Substitutions in a minibinder against a NifX family protein

The target was a bacterial Fe-Mo cluster-binding protein of the NifX family, possibly a single domain of it. Its binding site consisted largely of loops, mixing charged residues with exposed nonpolar surface.

Target sequence: MNLRVACATDDGQDLINRHFGDAEAYLIYDVDDENFEQIKEISNSTEDDHDDETEEHADPEKARSIKELLKEEGVQVLLSRQFGPNIKRVRKHFVPVVAKKFRLVDAVRMLKDNLDLVRHQWEKEEERKHIVLDGKNYHRS

Starting binder, 78 residues: GLSEYYDREQFYGSLLYDLRKEYASEEDPDVQRIMDIQFRLQELLYGDEPPDYDEIRRLFSELYRAMVELIRSILRQQ

Folding the sequences together gives this model.
């Protein structure tokens, strides 16, 4: 079973280190046991990046708007370095995966290497917990 | 309260991202140490377990010192 993964990014290269909903863009990947492939990029203009007509609409609704866009794209998994305090609300609709990686493709590869764990959480629905992928080692501790 | 800790955690995350992007690398041991501390803070702040405030404060103190050391190292290389 492949999973569709949204990665929060500002530059298409690194995962952001802010709350997931604050990213400037989301790269969508399809991930299965053998491969991962970027299939789309969604801009988080949140409608209009301070076009004055919608200015006061932007902040309080930003996370809900992105949630709906990602659900429409069939996204099942959110991949970021940070989600913030809304992670418990987010996991009702997605599997949140926290990755200890700066590079987006390294994080997606690490997710692929743990895909069975992610699939299990996706199937739990309302009892879903977030996943923390600690990709390397703590040899320096 | 917890909101103060959430804001602080986000601040350090953004700062590391900026410093790593311009002046350091992901493989830098000082960067990796800071990432480890932030990872543990996220587990404490956003996990399902009740917050251990003593450990959270201890980790923020450690994070501050680690961040200062990274910044000093970067400035010496200028």
């Amino acid at each position: 079973m492949n999973l569709r993964v949204a990665c929060a990014t500002d530059d298409g290269q690194d995962l952001i280190n802010r709350h997931f909903g604050d990213a400037e863009a989301y790269l969508i990947y399809d991930v299965d046991d053998e491969n991962f492939e970027q299939i789309k990029e969604i801009s988080n203009s949140t409608e209009d990046d301070h076009d004055d007509e919608t200015e006061e609409h932007a902040d309080p609704e930003k996370a809900r708007s992105i949630k709906e866009l990602l659900k429409e794209e069939g996204v099942q998994v959110l991949l970021s370095r940070q989600f913030g305090p809304n992670i418990k609300r987010v996991r009702k609709h997605f599997v949140p995966v926290v990755a200890k990686k700066f590079r987006l493709v390294d994080a997606v590869r690490m997710l692929k290497d743990n895909l069975d764990l992610v699939r299990h959480q996706w199937e739990k629905e309302e009892e879903r917990k977030h996943i923390v992928l600690d990709g390397k080692n703590y040899h320096r501790s | 309260g917890l909101s103060e800790y959430y804001d602080r955690e986000q601040f350090y995350g953004s700062l590391l991202y900026d410093l790593r992007k311009e002046y350091a690398s992901e493989e830098d041991p000082d960067v990796q140490r800071i990432m480890d501390i932030q990872f543990r803070l996220q587990e404490l702040l956003y996990g399902d377990e009740p917050p251990d405030y003593d450990e959270i404060r201890r980790l923020f103190s450690e994070l501050y010192r680690a961040m200062v050391e990274l910044i000093r190292s970067i400035l010496r290389q200028q």

The binder's first helix lay against target D14, N17, H19, Q82 and P85. Its second helix reached target K100, F102 and the loop from R81 to P85. Every structure described here, and every gain, loss or tie, was computed rather than measured. Each candidate carried substitutions in the binder and was compared with the current lead, initially the starting design.

The first candidate, L16M, was level with the lead by the score. The leucine, in the first helix, had packed against target F102. Methionine is similarly nonpolar but more flexible, and its contacts were unknown because the complex could not be modelled reliably. Leucine stayed.

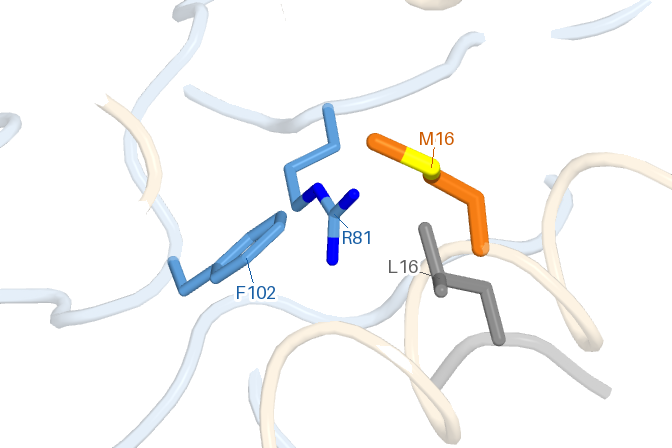
L16M near target R81 and F102, with the old side chain gray, the new one orange and target residues blue. Throughout, dashed lines are the polar contacts of just the one model drawn; a bond that most other predictions lack is treated as absent in the text.

D30F made no real difference to the prediction and was set aside. Neither aspartate nor phenylalanine at this second-helix position held a lasting contact with the target, so the added ring apparently had nothing to bury itself against.

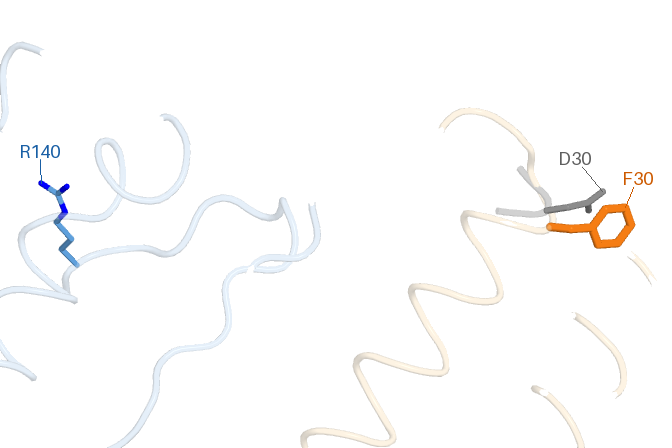
D30F with target R140.

The pair R20V/F39Q also tied with the lead and was dropped. Binder R20, in the first helix, had formed a salt bridge with target D14 and rested on F102, while binder F39, in the second, had packed on target V132. The candidate's placement was too uncertain to show what replaced these contacts.

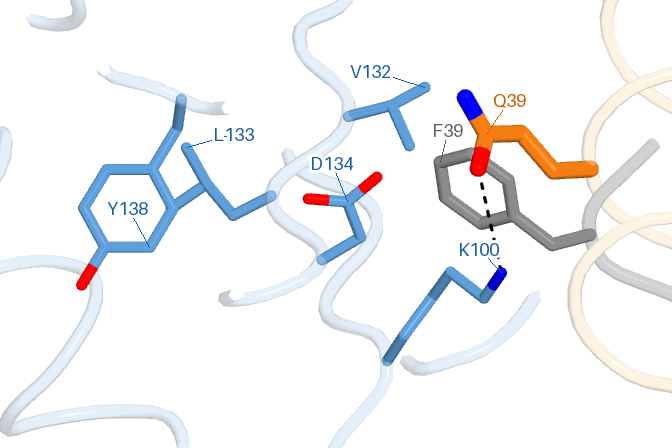
F39Q with target K100, V132, L133, D134 and Y138.

With Y6W/G47Y, the modelled interface improved, and the candidate became the current lead. Tryptophan packed on target P85, as tyrosine had. In the loop after the second helix, glycine had only grazed target K88, whereas the new tyrosine lay against target I87, V98 and H130. Either larger side chain might have helped, but this comparison could not separate them.

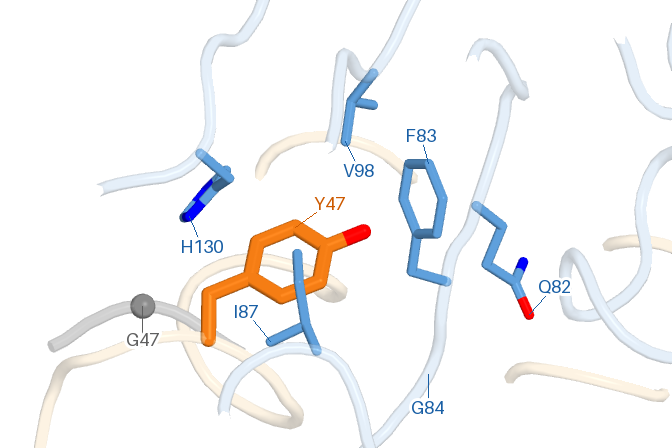
G47Y with target Q82, F83, G84, I87, V98 and H130.

R20P came out behind in the prediction, with no dependable binding geometry. Proline cannot make the arginine's salt bridge to target D14, and it lacks the backbone NH that a helix needs. Either could have contributed, and arginine was retained.

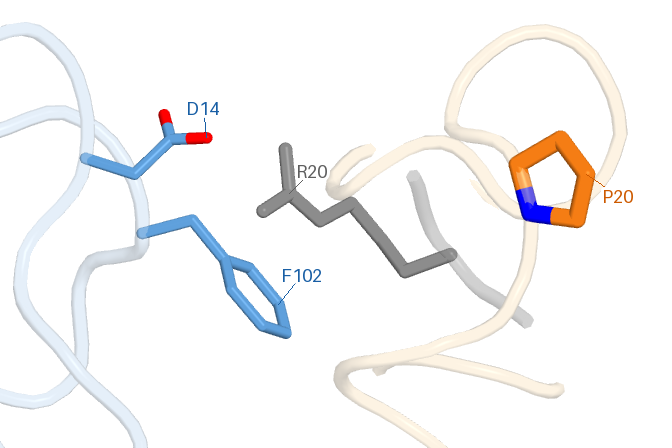
R20P, laid onto the earlier design's pose, with target D14 and F102.

F39Y left the prediction essentially unchanged. In the current lead, the phenylalanine packed on target V98, A99 and K100. Tyrosine kept the V98 and K100 contacts and hydrogen-bonded to the A99 backbone. Such a bond can merely replace one to water, which may explain the tie. The lead stood.

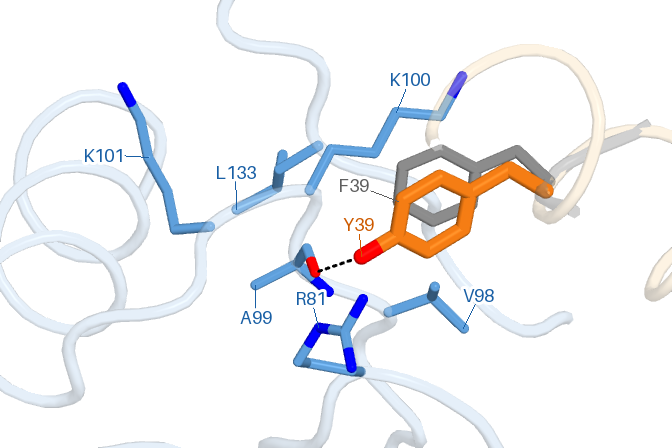
F39Y with target R81, V98, A99, K100, K101 and L133.

Y46L was predicted to impair binding and was discarded. The tyrosine, late in the second helix, had packed against target G84 and P85. A flat ring plausibly suited this exposed stretch of backbone better than branched leucine, although the candidate's position on the target was unresolved.

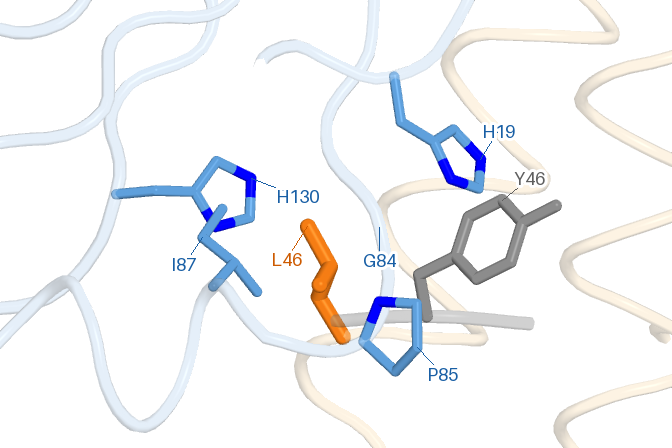
Y46L with target H19, G84, P85, I87 and H130.

E43H was inferior by the score, so glutamate remained. From the second helix it had hydrogen-bonded to target H130, whereas histidine only brushed target V132. Binder Q10 also lost its bonds to target H19 and Q82, suggesting a disturbance beyond the substituted position.

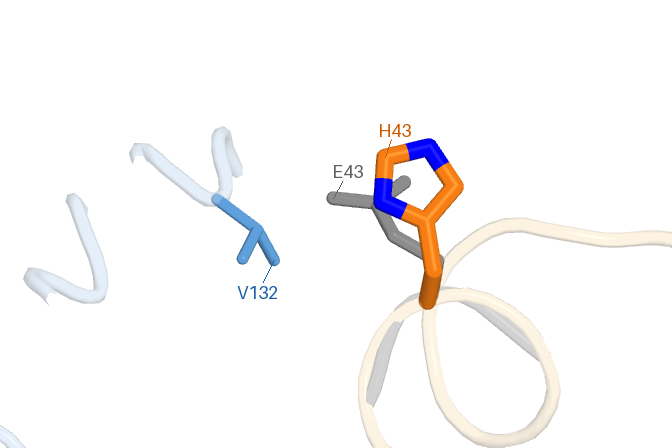
E43H with target V132, the old binder laid onto the new pose.

The reversion Y47G came out ahead in the prediction and became the lead. The packing on target I87, V98 and H130 disappeared, but the glycine backbone hydrogen-bonded to target K88. Meanwhile, binder W6 gained contact with target G84, and binder E9 bonded to target H19 and Q82. Glycine's flexibility may have let the binder settle better. Only Y6W now differed from the start, which pointed to tryptophan as the source of the earlier gain.

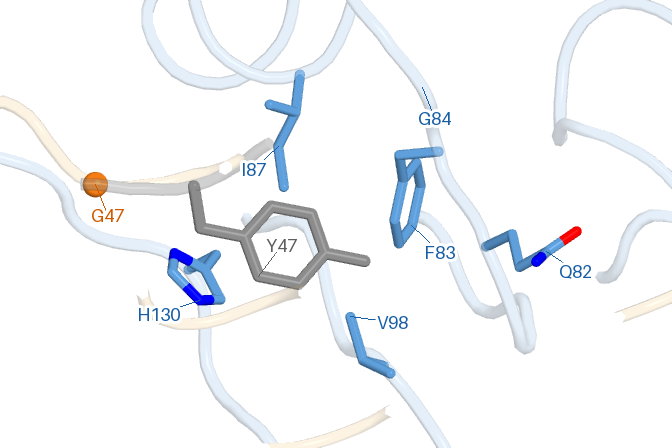
Y47G with target Q82, F83, G84, I87, V98 and H130.

Under R20Y, the modelled interface deteriorated, and the lead was unchanged. Tyrosine still packed on target F102 but gave up the salt bridge to D14. Together with R20P, this suggested that the charge mattered, though the earlier tie for R20V/F39Q, on a different lead and with uncertain geometry, left some doubt.

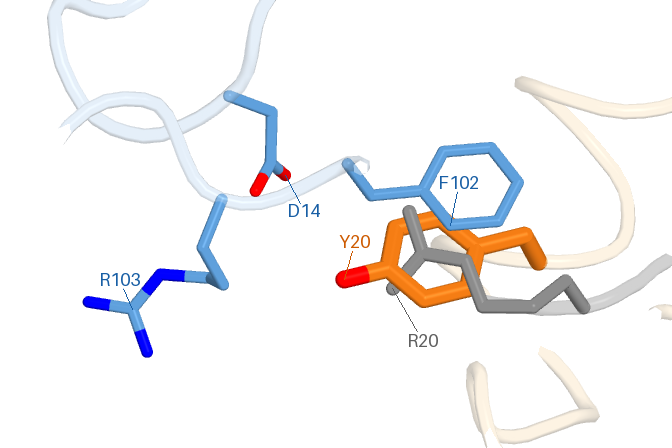
R20Y with target D14, F102 and R103.

E9I fell behind in the prediction and was rejected. The first-helix glutamate had hydrogen-bonded to target H19, packed on target Q82 and bonded to it through its own backbone. Isoleucine, with no polar group on its side chain, made only glancing contact with Q82 and seemed poorly matched to this polar patch.

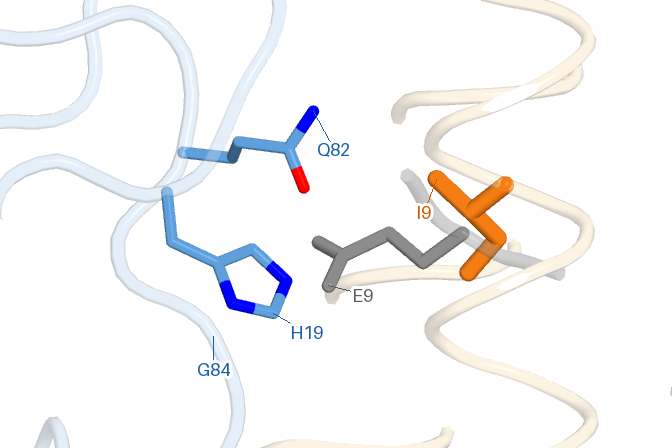
E9I with target H19, Q82 and G84.

Next door, Q10R was predicted to improve binding and was carried forward. Like glutamine, arginine packed on target R18 and H19 and hydrogen-bonded to H19. It lost the bond to the H19 backbone but added a salt bridge to target D22. Its length and positive charge probably brought that acidic partner into play.

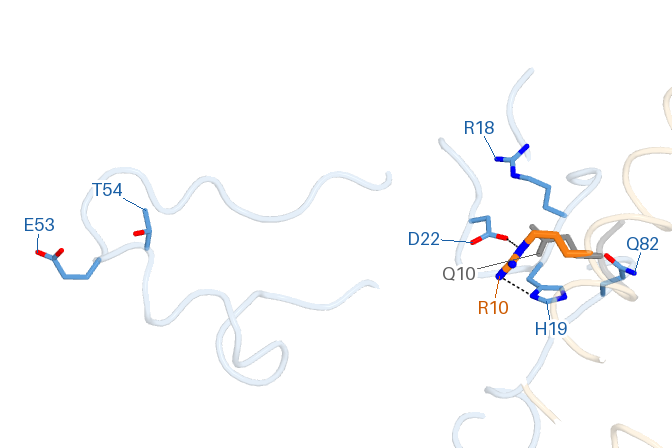
Q10R with target R18, H19, D22, E53, T54 and Q82.

E9Q came out far behind in the prediction, and glutamate stayed. Glutamine preserved the hydrogen bonds to target H19 and Q82 but no longer packed on Q82, and binder Y46 lost its bond to the target G84 backbone. Both replacements at position 9 removed a negative charge, which may have been important, but the contacts did not explain so large a drop.

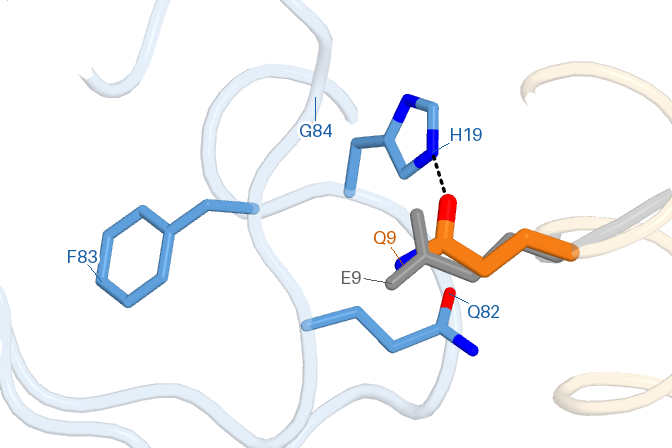
E9Q with target H19, Q82, F83 and G84.

M35Q proved superior by the score and took over as lead. Methionine, in the second helix, had packed on target K100 and F102. Glutamine kept the F102 contact and exchanged the K100 packing for a hydrogen bond to target R81. An amide of similar length likely suited this boundary between aromatic and charged surface. Binder K21 also gained a salt bridge to target D14.

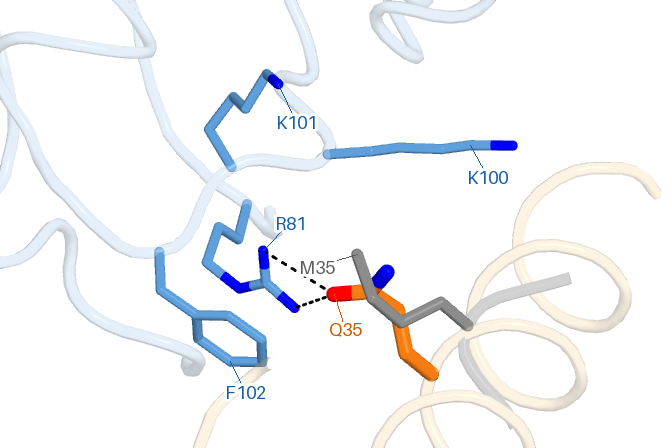
M35Q with target R81, K100, K101 and F102.

With G13N/K21L, both in the first helix, the modelled interface deteriorated sharply, and neither was kept. Asparagine retained glycine's backbone bond to target N17 and added packing on N17 and Q82, while binder E9 lost its hold on Q82. Leucine gave up the lysine's salt bridges to target D11 and D14. Crowding, lost charge or both could have been responsible.

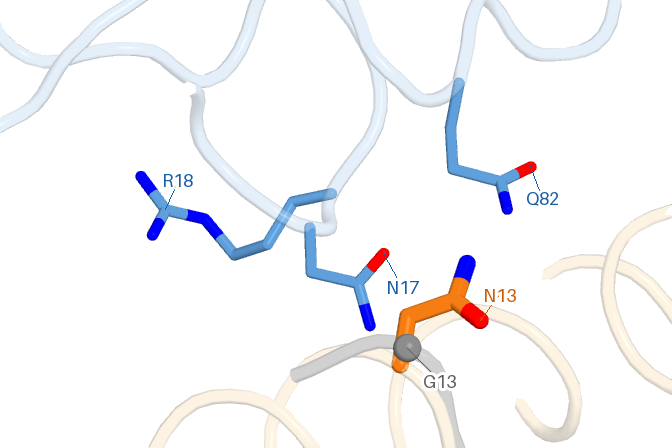
G13N with target N17, R18 and Q82.

W6Y was predicted to impair binding, so tryptophan was retained. It had covered both G84 and P85 of the target, whereas tyrosine reached only P85. The broader indole ring presumably fitted this loop more fully, in agreement with the earlier gain.

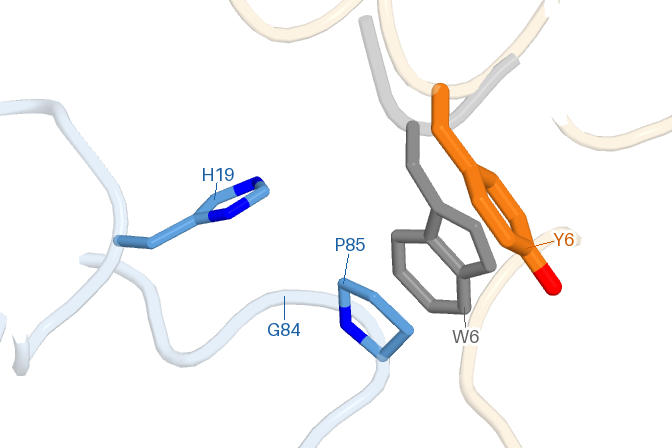
W6Y with target H19, G84 and P85.

The best design overall carried Y6W/Q10R/M35Q. It was far superior to the start by the score, and its interface was modelled with confidence.

Final binder: GLSEYWDRERFYGSLLYDLRKEYASEEDPDVQRIQDIQFRLQELLYGDEPPDYDEIRRLFSELYRAMVELIRSILRQQ

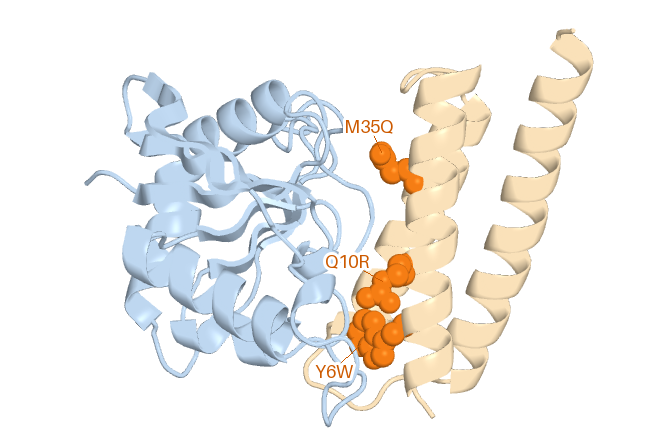
The whole final complex, with the target pale blue, the binder pale orange and side chains that differ from the start as orange spheres.

For this target, the predictions favored aromatic binder residues along the loop from F83 to I87: tryptophan at position 6 and tyrosine at 46, followed by glycine at 47. Around target H19, D22 and Q82, they favored glutamate at binder position 9 and arginine at 10. Glutamine at 35 linked target R81 and F102, while either phenylalanine or tyrosine served at 39. Binder R20 and K21 supplied positive charge to target D11 and D14, and binder D48 paired with target R91 and K129, although K21 was never changed alone and D48 was never changed at all.

The predictions argued against neutralizing position 9, placing proline or tyrosine at 20, histidine at 43 or leucine at 46, and combining a larger residue at 13 with a nonpolar one at 21. Extra bulk brought no benefit at 30 and was a drawback at 47, even though it added contacts there.